Q: What surface of the target, 2-iminobutanoate/2-iminopropanoate deaminase, does this minibinder cover?

Target: MKVVATKKAPEALGPYSQGYVHNGIFYSAGQVPINPETGEVEAETIEGQADQVCRNLGAVLTEAGTSFDKVLKTTCFLADMGDFAAFNEVYAKYFTSKPARSCVAVKTLPKNVKCEVELIAVVGE

Starting binder: SRVRREALDAVRAAEGADLSDLDRRIDLVRALRAILKRDPRYEGLWREVVRLVAAHRARYGDGGFDRFAARARRIIRRWFAQ

The predicted pose of the binder on its target:
Amino acid sequence: MKVVATKKAPEALGPYSQGYVHNGIFYSAGQVPINPETGEVEAETIEGQADQVCRNLGAVLTEAGTSFDKVLKTTCFLADMGDFAAFNEVYAKYFTSKPARSCVAVKTLPKNVKCEVELIAVVGE
Amino acid sequence: SRVRREALDAVRAAEGADLSDLDRRIDLVRALRAILKRDPRYEGLWREVVRLVAAHRARYGDGGFDRFAARARRIIRRWFAQ
């Protein structure tokens, strides 16, 4: 079981890791739209926040030795389902292989962000 | 002041690190956050650092750390000279 950690995604400040690889599968923590360099949520719009989330996921995928096109499953959390169409436009640019997905609205998200995404991906062959 | 000295020391430490340009920038910005976010009096200086990161990334991407460090030092010195 291998821990995934990179400075190019938000620092894991708490009782969790950015992700794990086990038996050729990468399991990510949920990514929020924190800029990993500043530790701030800088984007104000769902489009900007979704883009930061996807970039953070890209960093942990790369560190795990995999890529967006090897993602099997995403779980997407929105603060408001009214943002779904805008979220999808950004999401679709990254998840071109169309992995299985759940997308739900929740009462609140950490730092009162507009979205959070976690994923599972194949590593290697 | 103590905060000024700590912030300038962080810039100097990052300049001397045997790391890539991007890793030095990440380490410096995280150090400045730790120093400046302890006291609301320095929130304005922290916001200037955040703006510097965005502007630098847009123009120089992951590189140009010496230029970033020089600009960070100038912003810090200017803030405390007022």

A: Two loops, one carrying Lys7 and Lys8, the other an acidic stretch from Pro36 to Glu40. The binder meets them with its second and third helices. All structures and binding changes here are computed, not measured. Each variant is built on the template, the best design so far.

Q: Is V29R+R30D predicted to bind better or worse than the starting template?

A: Far worse, with no reliable pose. Val29 rests against the target's Thr38, and Arg30 hydrogen-bonds to the backbone of its Lys7 and Pro36. Aspartate cannot donate those bonds, and arginine may crowd the threonine.

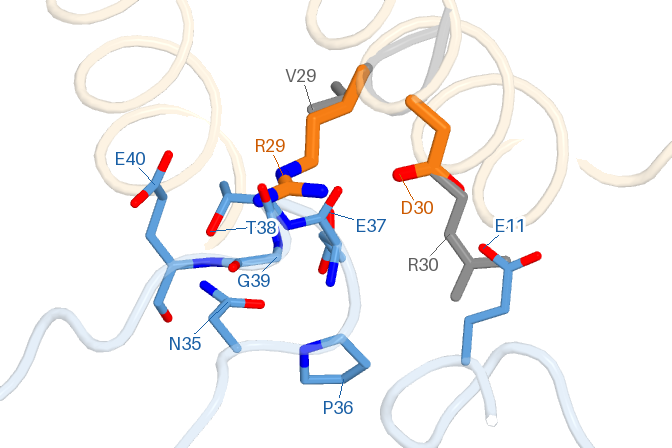
V29R+R30D near target Glu11 and Asn35 through Glu40, with old side chains gray, new ones orange and target residues blue. Throughout, dashed lines are the polar contacts of just the one model drawn; a bond that most other predictions lack is treated as absent in the text.

Q: With L22R+R33H, is predicted binding tightened or loosened?

A: Greatly loosened, and the placement becomes uncertain. Leu22 only grazes the target, but Arg33 bonds to its Thr38 backbone, lies against Gly39 and forms a salt bridge with Glu40. Histidine, shorter and mostly neutral, probably cannot do all that.

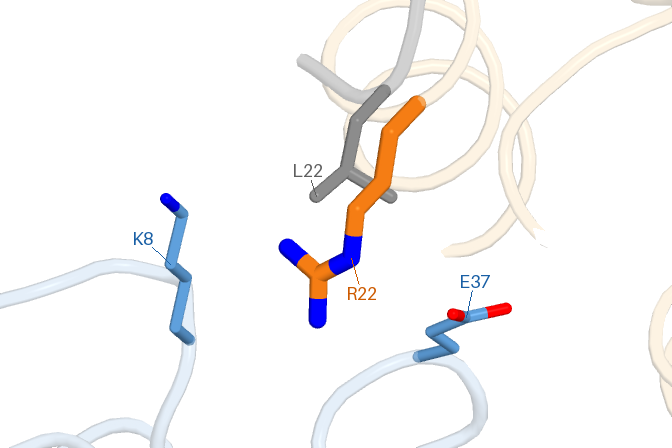
L22R beside target Lys8 and Glu37.

Q: Does D27Y+W46N hurt binding in the model?

A: Yes, badly; no dependable complex emerges. The changes remove Asp27's charge pairing with target Lys7, and the Trp46 ring that covers target Thr38 and hydrogen-bonds to Glu40. Either loss could matter.

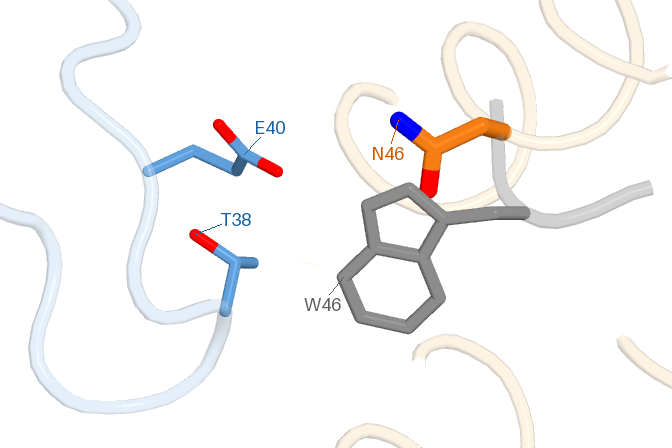
W46N beside target Thr38 and Glu40.

Q: Would you expect R25K+R33H to make a stronger or weaker binder?

A: Much weaker, with no clear docking. Lysine keeps the charge that Arg25 offers target Glu37, though with fewer hydrogen-bond donors. Histidine at 33 appears in a second setback, which casts suspicion on it without isolating it.

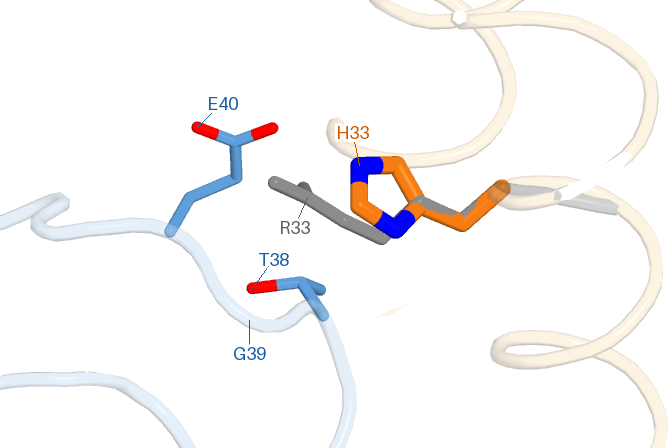
R33H near target Thr38, Gly39 and Glu40.

Q: Tell me whether I26F+G64N leaves predicted binding better or worse.

A: Worse. Ile26 touches target Lys7 and Glu37, and phenylalanine adds Lys8 and Pro36. However, the binder's Arg30 trades its backbone hydrogen bonds for a salt bridge with target Glu11, perhaps displaced by the ring. Binder position 64, in a loop, makes no lasting contact either way.

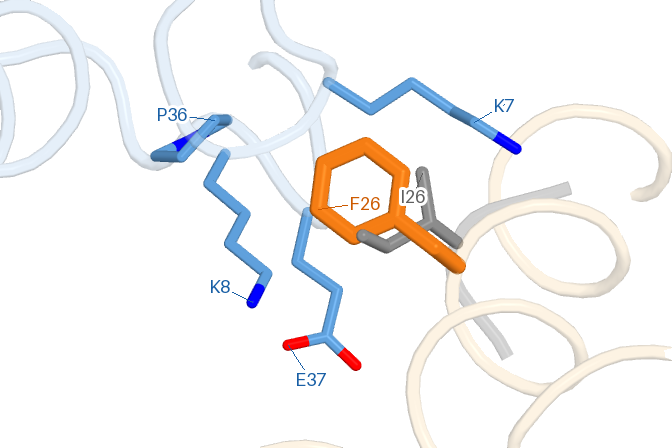
I26F among target Lys7, Lys8, Pro36 and Glu37.

Q: Does D27N+R57Y tighten or loosen the modelled binding?

A: It loosens it sharply, leaving no trustworthy pose. Asp27 pairs with target Lys7 and Arg57 with target Glu37. Both replacements are neutral, so charge matching with each loop presumably suffers.

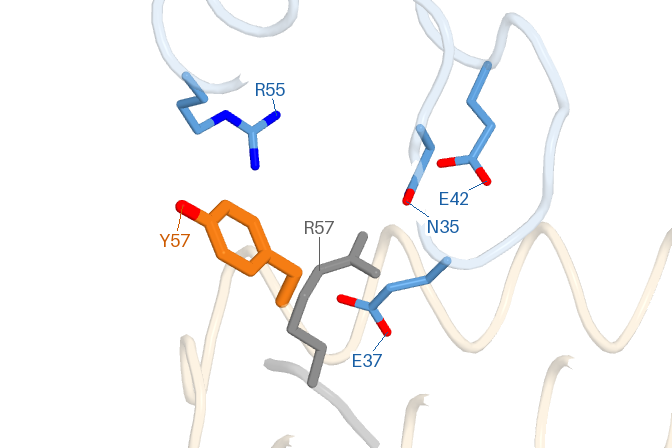
R57Y with target Asn35, Glu37, Glu42 and Arg55.

Q: Is L22E+I26R expected to hurt?

A: Yes, severely, and the binder finds no definite position. Two hydrophobic residues become charged, and each may meet its own kind: Glu22 near target Glu37, and Arg26 near target Lys7.

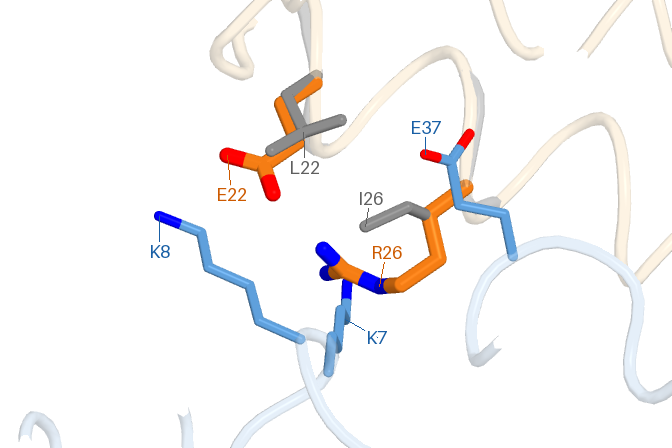
L22E+I26R near target Lys7, Lys8 and Glu37.

Q: Would you call L22W+V29G a stronger or weaker binder?

A: Stronger, by prediction, and it becomes the template. Where leucine only brushed target Lys8 and Glu37, Trp22 lies against both, plausibly because a broad ring suits their long side chains. Gly29 gives up valine's contact with target Thr38. The binder's Asp23 gains a salt bridge to target Lys8, while its Arg30 loses the backbone bonds. Tryptophan is the likelier source of the gain, but is not tested alone.

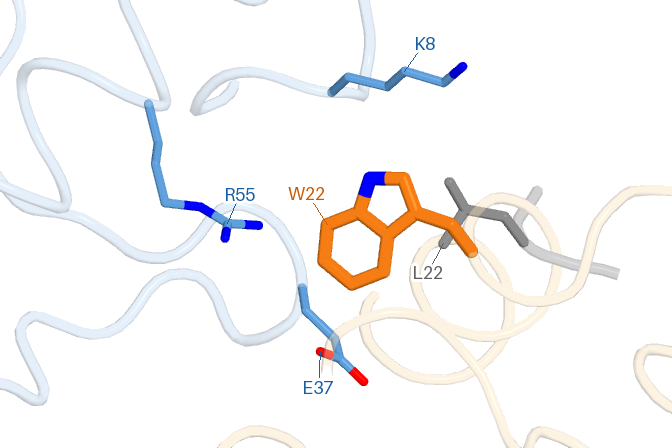
L22W with target Lys8, Glu37 and Arg55.

Q: Is R25Y+R33K predicted to be better or worse than this template?

A: Far worse, without a credible pose. Tyrosine cannot form Arg25's salt bridge to target Glu37. Lys33 stays positive but lacks the flat, branched tip that probably lets arginine engage both Glu40 and the backbone of that target loop.

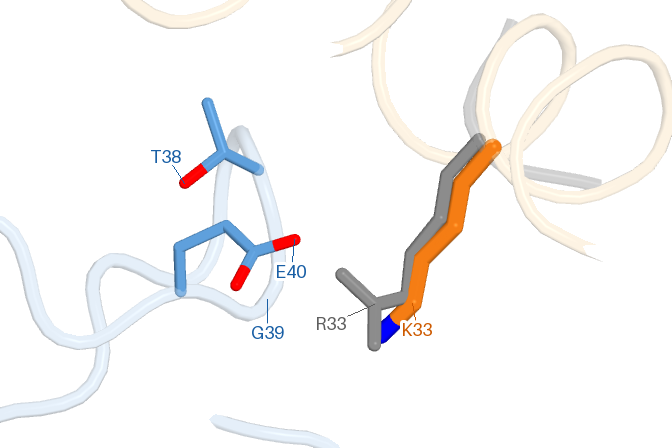
R33K near target Thr38, Gly39 and Glu40.

Q: With G29M+V50I, is binding tightened or loosened?

A: Tightened, the model suggests, and both changes enter the template. Gly29 hardly reached target Glu37, whereas Met29 lies along Glu37 and Thr38, apparently filling vacant space. Ile50 keeps valine's contact with target Thr38 but drops one with Glu42. The binder's Trp22 gains a hydrogen bond to the target's Lys7 backbone, and Asp23 shifts from Lys8 to Lys7. The two changes' contributions cannot be separated.

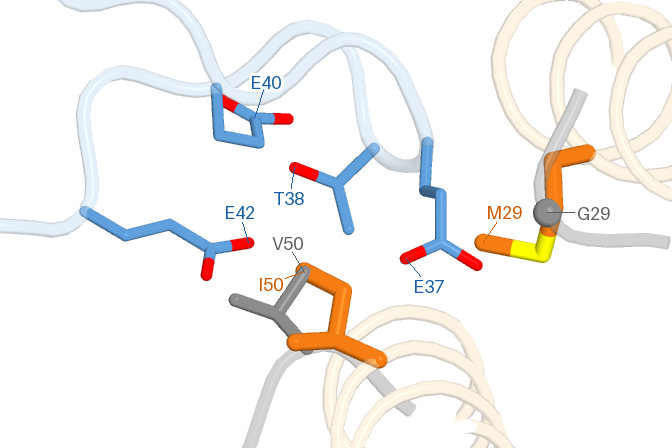
G29M+V50I around target Glu37, Thr38, Glu40 and Glu42.

Q: Does V53T+R57Q hurt predicted binding?

A: Yes, greatly. Val53 sits against target Glu37, which the more polar threonine only skims. Gln57 still touches that glutamate but loses arginine's salt bridge, suggesting that contact alone does not replace charge.

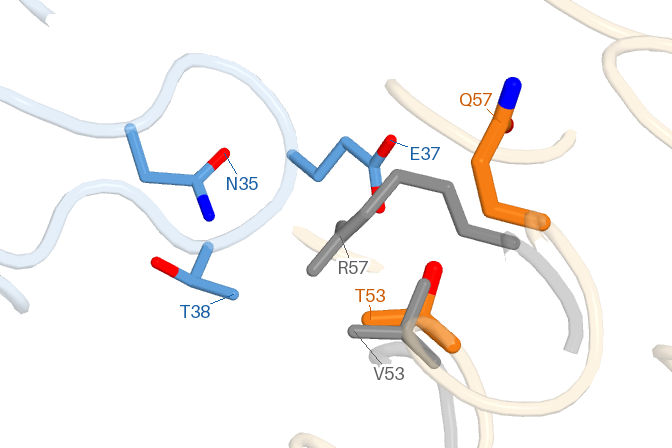
V53T+R57Q beside target Asn35, Glu37 and Thr38.

Q: Should D23P+R25K give a stronger or weaker binder?

A: A much weaker one, by prediction. Lys25 preserves the salt bridge to target Glu37, while Pro23 loses most of aspartate's contact with target Lys7. Proline may also distort the second helix; the contacts alone hardly explain so large a drop.

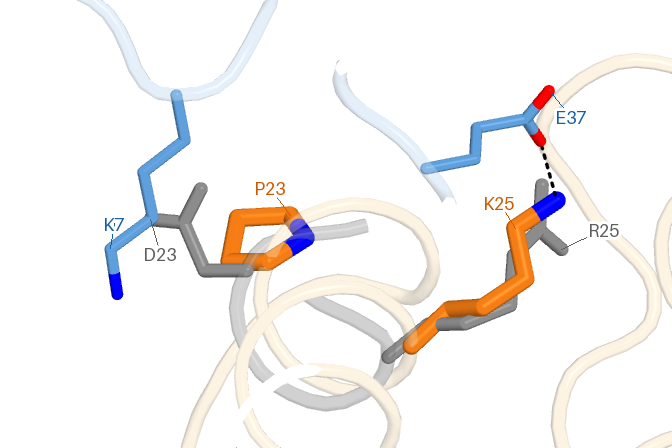
D23P+R25K beside target Lys7 and Glu37.

Q: Does I26F+I50V leave modelled binding better or worse?

A: Far worse. Phe26 keeps isoleucine's contact with target Lys7 but loses Glu37, while Val50 touches target Thr38 and regains Glu42. Target Lys7 loses its bonds to the binder's Trp22 and Asp27, pairing with Asp23 instead. The ring may be unsettling the fit between the loops.

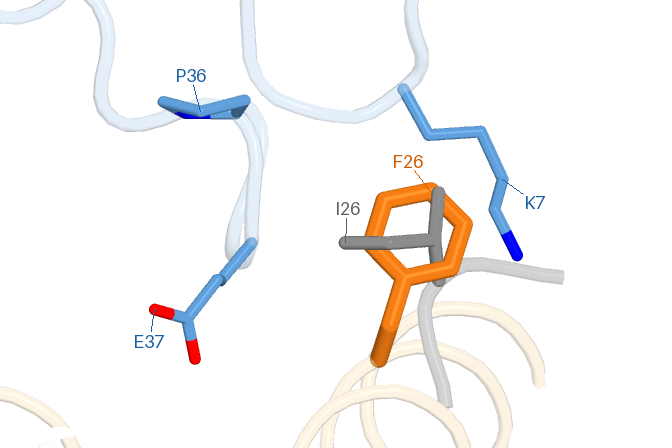
I26F with target Lys7, Pro36 and Glu37.

Q: Is W22P+I26M expected to tighten or loosen binding?

A: To loosen it greatly, with no settled pose. Proline offers neither Trp22's broad surface against target Lys8 and Glu37 nor its hydrogen bond to Lys7. Flexible methionine may also fill Ile26's place less snugly.

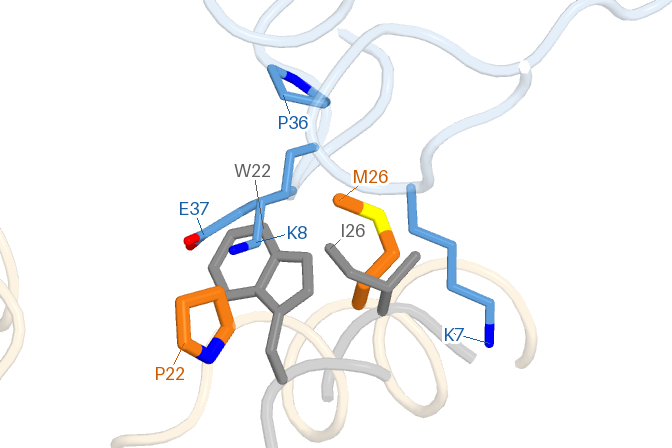
W22P+I26M near target Lys7, Lys8, Pro36 and Glu37.

Q: Does M29I+K37L hurt, according to the prediction?

A: Yes, heavily, and the docking is unresolved. Leucine removes the salt bridge from the binder's Lys37 to target Glu40. Branched isoleucine may not follow Met29's path along target Glu37 and Thr38.

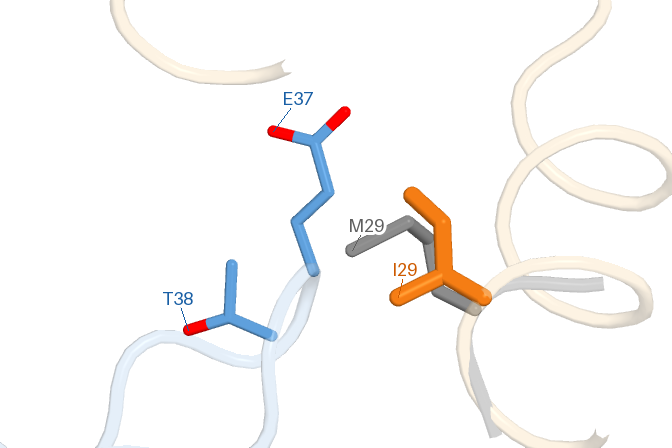
M29I beside target Glu37 and Thr38.

Q: Would I26L+R30I make a stronger or weaker binder?

A: Much weaker, as modelled. Leu26 retains contact with target Lys7 and Glu37 and adds Lys8. In this template Arg30 pairs with target Glu11, whereas Ile30 merely touches Lys7. The binder's Trp22 also loses its hydrogen bond, and Met29 leaves target Thr38. The new contacts apparently do not compensate.

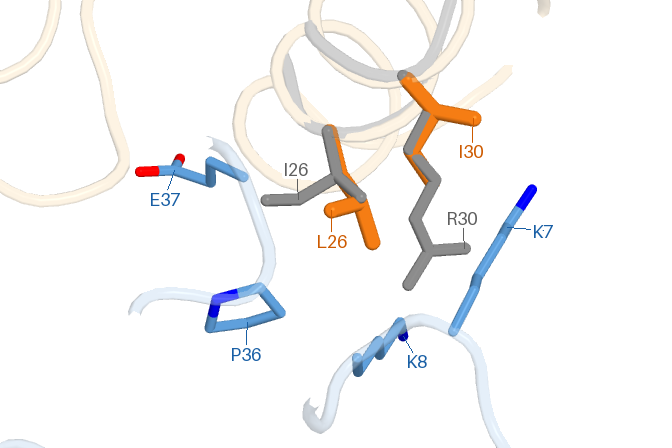
I26L+R30I near target Lys7, Lys8, Pro36 and Glu37.

Q: Tell me whether R25M+I50L is predicted to bind better or worse.

A: Far worse, with no convincing placement. Methionine has no charge to pair with target Glu37 as Arg25 does. Leucine branches differently from Ile50 and might meet target Thr38 less well.

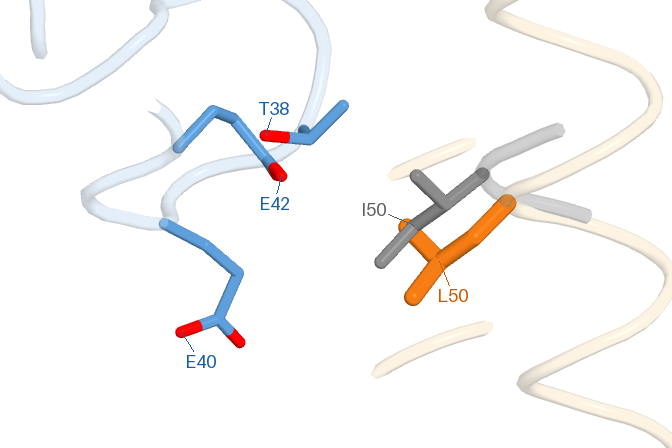
I50L with target Thr38, Glu40 and Glu42.

Q: With W22E+V53S, is computed binding tightened or loosened?

A: Loosened a great deal, and no firm pose remains. Trp22 and Val53 both give target Glu37 a hydrophobic surface to lie against. Serine offers little of that, and glutamate may repel it.

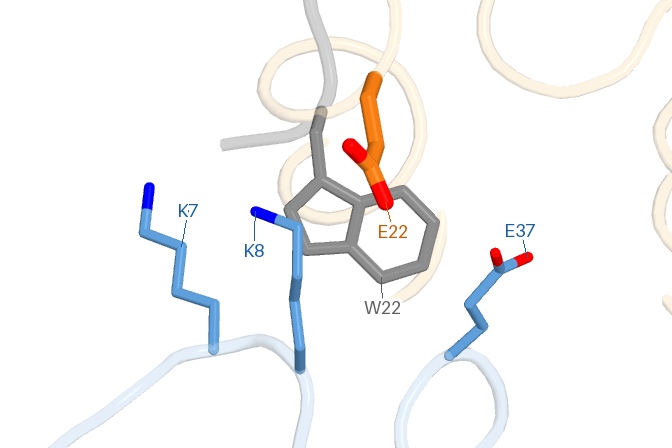
W22E near target Lys7, Lys8 and Glu37.

Q: Which design is best overall?

A: The one carrying L22W+V29M+V50I, predicted to bind far better than the start, with a confidently modelled interface.

Final binder: SRVRREALDAVRAAEGADLSDWDRRIDLMRALRAILKRDPRYEGLWREVIRLVAAHRARYGDGGFDRFAARARRIIRRWFAQ

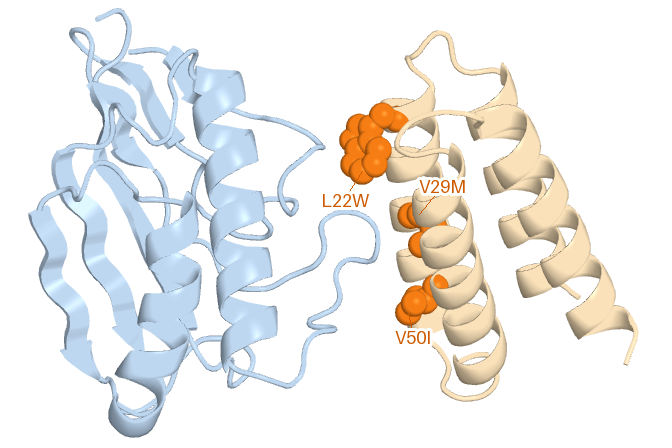
The final complex, target pale blue and binder pale orange, with side chains that differ from the start as orange spheres.

Q: What does this target want from a binder?

A: The predictions favor hydrophobic contact surrounded by matched charges, though paired changes leave each residue's share uncertain. On the binder, that means a broad ring at 22 and isoleucine at 26, spanning the two target loops, with Met29, Trp46, Ile50 and Val53 around target Glu37 and Thr38.

They also favor binder Arg25 and Arg57 facing target Glu37, Arg33 and Lys37 facing target Glu40, Arg30 facing target Glu11, and Asp27 facing target Lys7. They argue against neutralizing those charges, shortening Arg33, putting phenylalanine at 26, or introducing proline or new charges at the second helix's contact positions.